# Binder variants against an NTF2-like protein from Phaffomycetaceae

Target sequence: MVDQGTQLEQAVKDLFTTLDKQYTQNFPLDQYKASLLPQLKPASPVILNGNPIGGKASFQEVWMKFPSTQHSITSVDYHIIVGTGTVIVNISGKVRFDESGKTRLGETADLQIQGLPTGPSATTGNSARAFWGSWVGFNANLIVDETIFQGINNELINSLNWKVIYTPDDSAIKI

Starting minibinder sequence: GRRLLSNSDRVVVRFLLSLLRIAKRRGDNERVRRIRRMIYAILRKSDDEEAFNYYRRQVRRILQ

Co-folded model of the target and the binder:
């Protein structure tokens, strides 16, 4: 039997894996977009780096346009809100971004979105040229349903606040 | 404007400005150049001159 804190930490890591999911050309674009944090409830507020977002669909639209990401989670703390069926989750770690100029879909920022994943390059899988920048710190705060302790197979995120933070070195948060 | 900068693109640009600030404070001139290029690539996708001028001013403020 895995304790509650270990289950939560693994669930949080799995949530961020969905945010780091890379697009493959043999996958329908709408399905890829929908796969970016599917656990977010449709109307739940999201704040991305101080920018309020109007819910799940808007978040997925914005996140699809972000550079590719890799998250490395350092700590997960939580507090169960008694009597509400919800849990506050505080996450610290570091993140890095593809700085090649390519979009998350593999198109360069200098090119129009021509030959998108359904075009000639859709069959090649040419995303191997990511150019990862230096790690920067990030914080995330989640409010989730207590069902997170049973897994992440449902819509359970009531709110998300995610931001990058300045660090004097590559990261004050070591991995 | 004819083709305005979308709200989602504005969020991405504001995010990239945060990365630009970090790169500038770290003295990483190569990253500054790369992130600046990414910002302008997004801004050039639209005909929204007001947004373009606004974010160009933000870039210049960070880099001065």

All structures and binding changes described here are computational predictions, not experimental observations.

## Phe15 to Tyr

Binding was modelled for Phe15 to Tyr, which hurt it severely. Phe15, on the binder's first helix, had lain against target Asn49, Phe66, Phe97, Trp162 and Val164. The candidate had no reliable pose, perhaps because this largely nonpolar patch accommodated the added hydroxyl poorly.

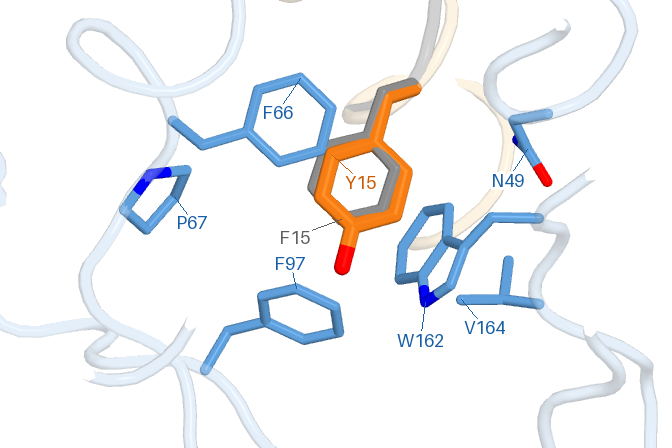
Phe15 to Tyr, overlaid on the earlier pose near target Phe66, Phe97 and Trp162, with the old side chain gray, the new one orange and target residues blue. Dashes in these pictures mark polar contacts in a single prediction; a bond that most other predictions lack is treated as absent in the text.

## Ile35 to His

Predicted binding by the Ile35 to His variant trailed that of the incumbent, still the starting design. On the second helix, histidine met target Glu99 more fully than isoleucine had. However, binder Met38 lost contact with Glu99 and binder Phe15 with target Val164, which may have outweighed the gain.

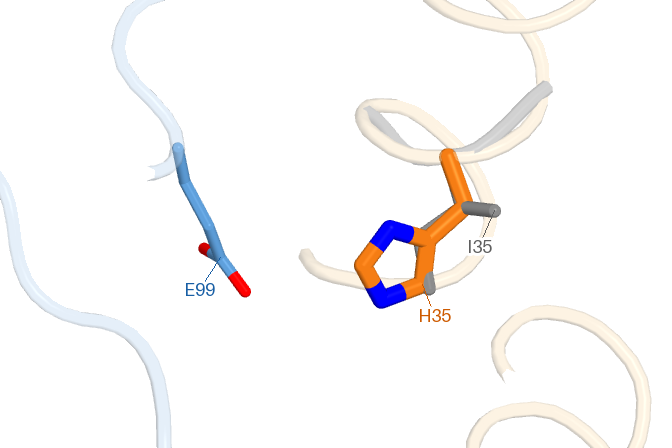
Ile35 to His beside target Glu99.

## Leu19 to Met and Arg31 to Asn

The variant combining Leu19 to Met and Arg31 to Asn lost much of its predicted affinity. Leu19 had touched target Phe97, and Arg31 had formed a salt bridge with target Glu99, which neutral asparagine could not reproduce. No dependable pose emerged, and neither change could be blamed individually.

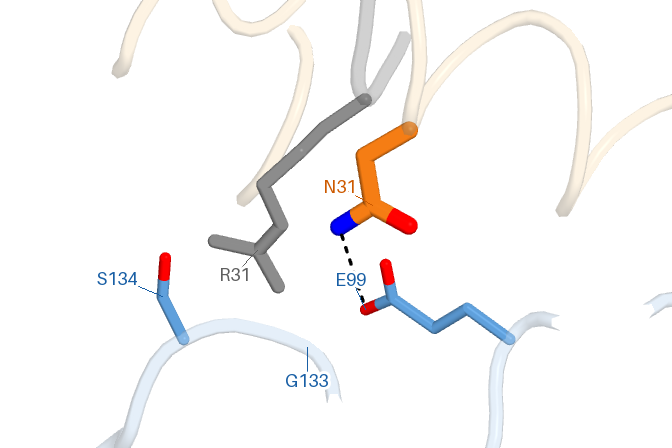
Arg31 to Asn near target Glu99, Gly133 and Ser134.

## Phe15 to Ala

Owing to Phe15 to Ala, the modelled complex weakened greatly. Of phenylalanine's target partners, alanine retained only Phe66. The binder shifted and its Leu19 reached target Val136, but a methyl group was probably too small to cover the aromatic patch.

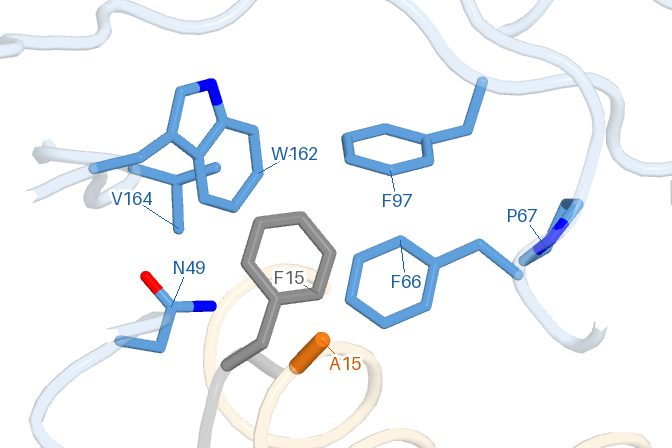
Phe15 to Ala near target Phe66, Phe97 and Trp162.

## Ser8 to Ala and Arg31 to Met

Binding was computed for Ser8 to Ala with Arg31 to Met, which together impaired it sharply. Ser8, early in the first helix, had rested against target Val62 and Lys65 and hydrogen-bonded to the lysine. The changes removed both its hydroxyl and the charge that paired with target Glu99. The pose was unresolved, and either loss could have mattered.

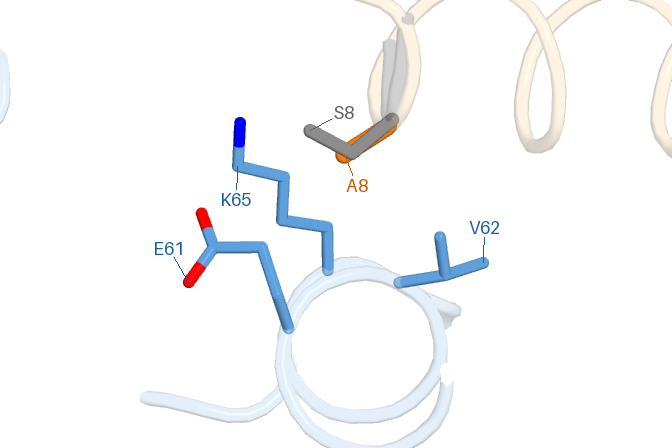
Ser8 to Ala, overlaid on the earlier pose near target Glu61, Val62 and Lys65.

## Ser8 to Asn

Predicted binding by the Ser8 to Asn variant fell far below the incumbent's. Asparagine kept target Val62 but hydrogen-bonded to target Glu61 instead of Lys65. Binder Leu16 gained contact with target Pro67, while binder Arg34 lost its salt bridge to target Glu99. Polarity alone apparently could not replace serine's short reach and bonding geometry.

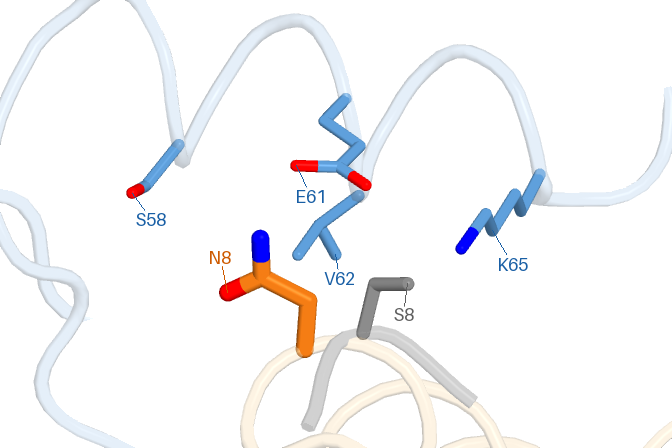
Ser8 to Asn near target Glu61, Val62 and Lys65.

## Ile22 to Phe

The Ile22 to Phe variant gained predicted affinity and became the incumbent. Both side chains touched target Val136 and Tyr166, but the ring plausibly offered a broader nonpolar surface. New hydrogen bonds also joined binder Ser18 to target Tyr166, and binder Arg31 to the backbone of target Ser134.

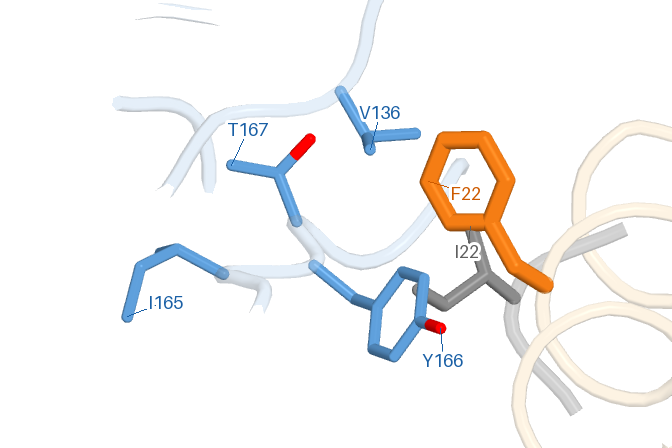
Ile22 to Phe near target Val136, Ile165 and Tyr166.

## Leu16 to Ile and Arg25 to Ile

With Leu16 to Ile and Arg25 to Ile, the modelled complex weakened. Ile16 made firmer contact with target Pro67, whereas Ile25 had no stable partner where arginine had grazed target Asp169. Although some contacts formed elsewhere, binder Ser18 and Arg31 lost hydrogen bonds to target Asn49 and Ser134, respectively. These losses may explain the decline, but the changes were not separated.

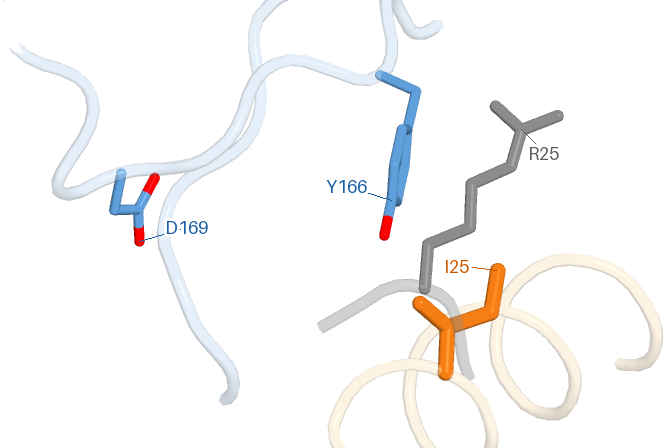
Arg25 to Ile near target Tyr166 and Asp169.

## Phe15 to Val

Binding was modelled for Phe15 to Val, which helped it, and the change was carried forward alongside Phe22. Valine kept target Asn49, Phe66 and Phe97 but gave up Trp162 and Val164. As the pose shifted, binder Val11, Leu19 and Phe22 reached target Leu48, Val136 and Val164, respectively, while binder Ser18 left target Tyr166. Valine may have let the helix reseat while covering more than alanine had, although alanine was tried without Phe22.

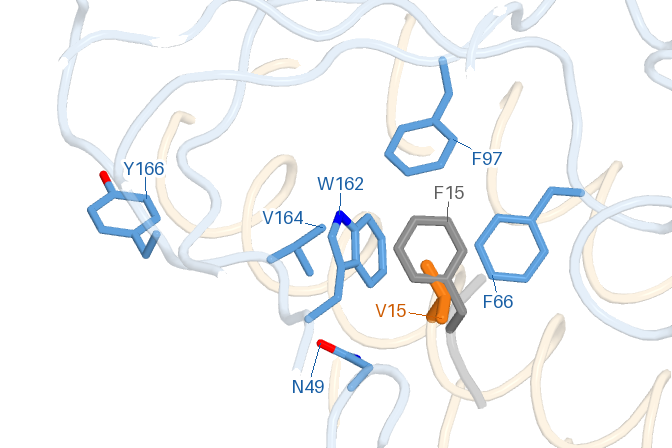
Phe15 to Val near target Asn49, Phe66 and Phe97.

## Leu19 to Trp and Phe22 to Trp

Expected binding by the variant with Leu19 to Trp and Phe22 to Trp lagged far behind the incumbent's. Leu19 had covered target Phe97 and Val136, and Phe22 had covered target Val136, Val164, Ile165 and Tyr166. No credible pose was found. Bulky indoles a helical turn apart may have crowded this surface, though neither was tried alone.

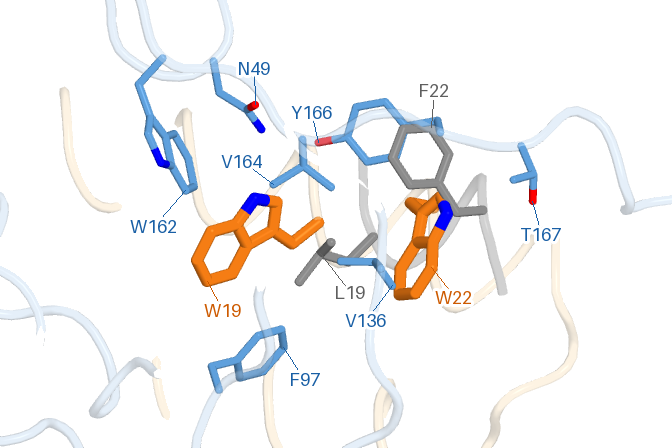
Leu19 to Trp and Phe22 to Trp near target Phe97, Val136 and Tyr166.

## Arg31 to Ser

The Arg31 to Ser variant suffered a large loss of predicted affinity. Arginine had touched target Ser134 and paired with target Glu99. Short, uncharged serine could not keep that salt bridge, and the candidate lacked a trustworthy pose.

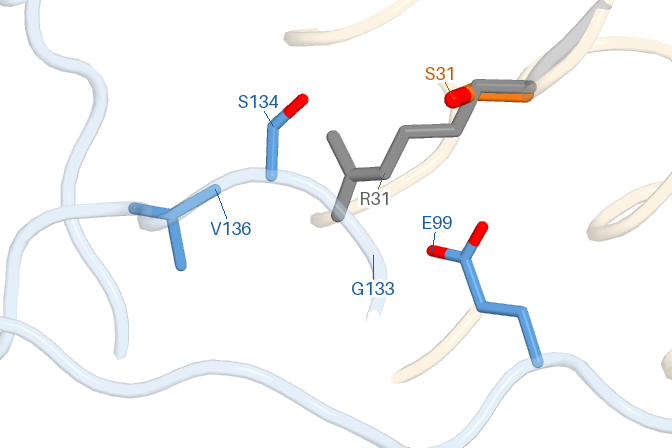
Arg31 to Ser, overlaid on the earlier pose near target Glu99 and Ser134.

## Arg14 to Thr and Arg31 to Ser

Owing to Arg14 to Thr together with Arg31 to Ser, the modelled complex strengthened, and this candidate became the incumbent. Thr14 preserved the hydrogen bond to target Asn51. Ser31 hydrogen-bonded to target Glu99, against which binder Arg34 and Ile35 now settled, while binder Arg26 lost its contacts with target Tyr166 and Thr167. Comparison with the preceding candidate showed that Thr14 made Ser31 acceptable, although the contacts did not reveal why.

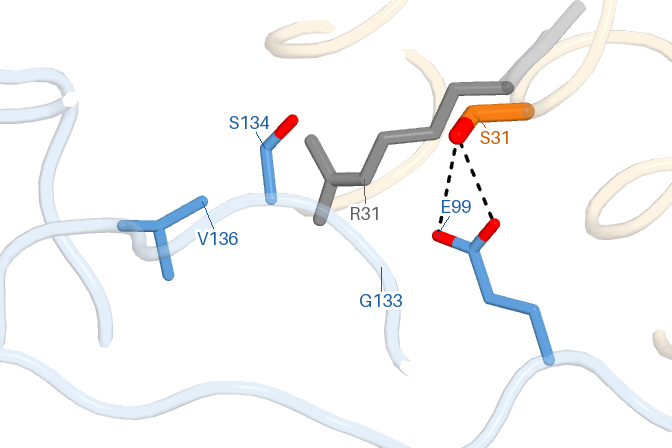
Arg31 to Ser near target Glu99, Ser134 and Val136.

## Phe22 to Ile

Binding was computed for the reversion Phe22 to Ile, which neither helped nor hurt appreciably, so the incumbent kept Phe22. Isoleucine retained target Val136 and Tyr166 but not Val164 or Ile165. Binder Arg26 regained hydrogen bonds to target Thr167 and the backbone of Trp135, possibly compensating. The ring's earlier advantage thus seemed to depend on context.

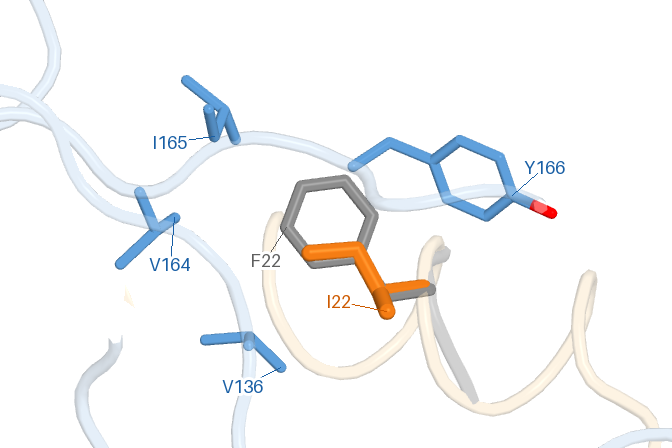
Phe22 to Ile near target Val136, Val164, Ile165 and Tyr166.

## Arg26 to Gln

Predicted binding by the Arg26 to Gln variant was far poorer than the incumbent's, and its pose was uncertain. Arginine had only brushed target Ser134, Val136, Tyr166 and Asp170, contacts too faint to explain the drop. Its positive charge near Asp170 may have mattered.

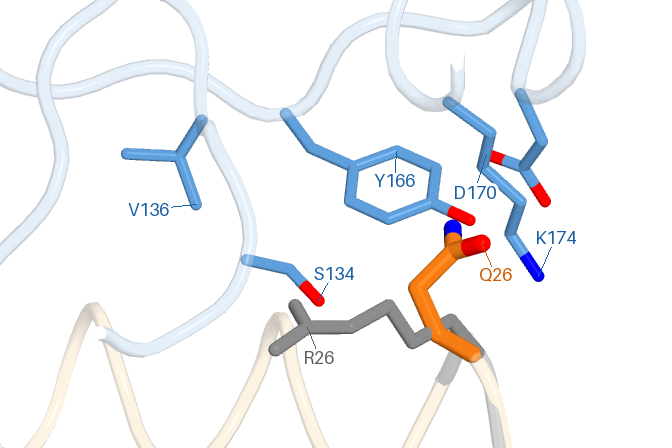
Arg26 to Gln, overlaid on the earlier pose near target Tyr166 and Asp170.

## Ser8 to Trp

The Ser8 to Trp variant lost predicted affinity heavily and could not be placed reliably. Tryptophan removed the hydroxyl that had bonded to target Lys65 and was probably too large to sit beside target Val62.

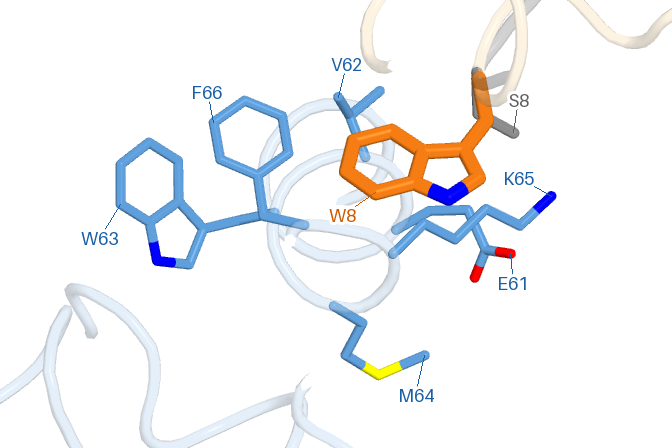
Ser8 to Trp, overlaid on the earlier pose near target Val62 and Lys65.

## Ser8 to Val

With Ser8 to Val, the modelled complex became much weaker. The binder moved, placing Val8 against target Thr86 and Asn158 instead of Val62 and Lys65, and binder Asp9 lost its salt bridge to Lys65. Valine's inability to form a side-chain hydrogen bond may have unseated this end of the helix.

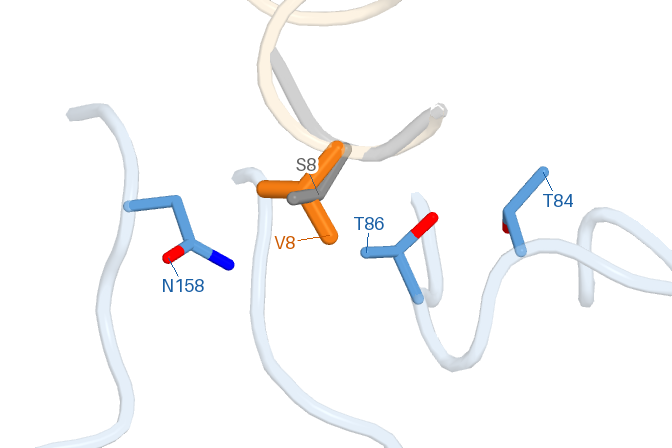
Ser8 to Val near target Thr84, Thr86 and Asn158, with the old binder overlaid on the new pose.

## Final design and target preferences

The best design carried Arg14 to Thr, Phe15 to Val, Ile22 to Phe and Arg31 to Ser. Its predicted binding far exceeded that of the starting design, and its interface was modelled with confidence.

Final sequence: GRRLLSNSDRVVVTVLLSLLRFAKRRGDNESVRRIRRMIYAILRKSDDEEAFNYYRRQVRRILQ

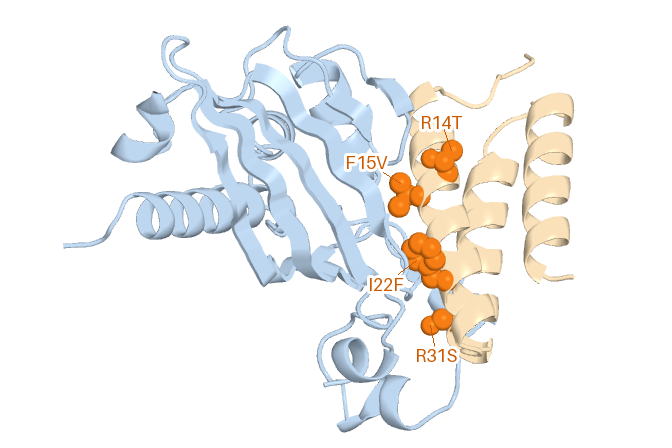
The final complex, with the target pale blue, the binder pale orange and side chains that differ from the start as orange spheres.

The predictions favored a nonpolar face on the binder's first helix. Val11 met target Leu48, Ile53 and Val62; Val12, Val15 and Leu19 covered the region of target Phe66, Phe97 and Trp162; and Phe22 lay against target Val136, Val164, Ile165 and Tyr166. Valine suited position 15, and either phenylalanine or isoleucine ultimately served at 22.

Polar contacts flanked this face: binder Ser8 and Asp9 with target Lys65, binder Thr14 with target Asn51, and binder Ser18 with target Asn49. On the second helix, Ser31, Arg34, Ile35 and Met38 gathered around target Glu99, with Arg34 supplying the salt bridge.

The predictions favored keeping serine at binder position 8 and arginine at 26. They disfavored tyrosine or alanine at 15, histidine at 35, paired tryptophans at 19 and 22, and serine at 31 without threonine at 14.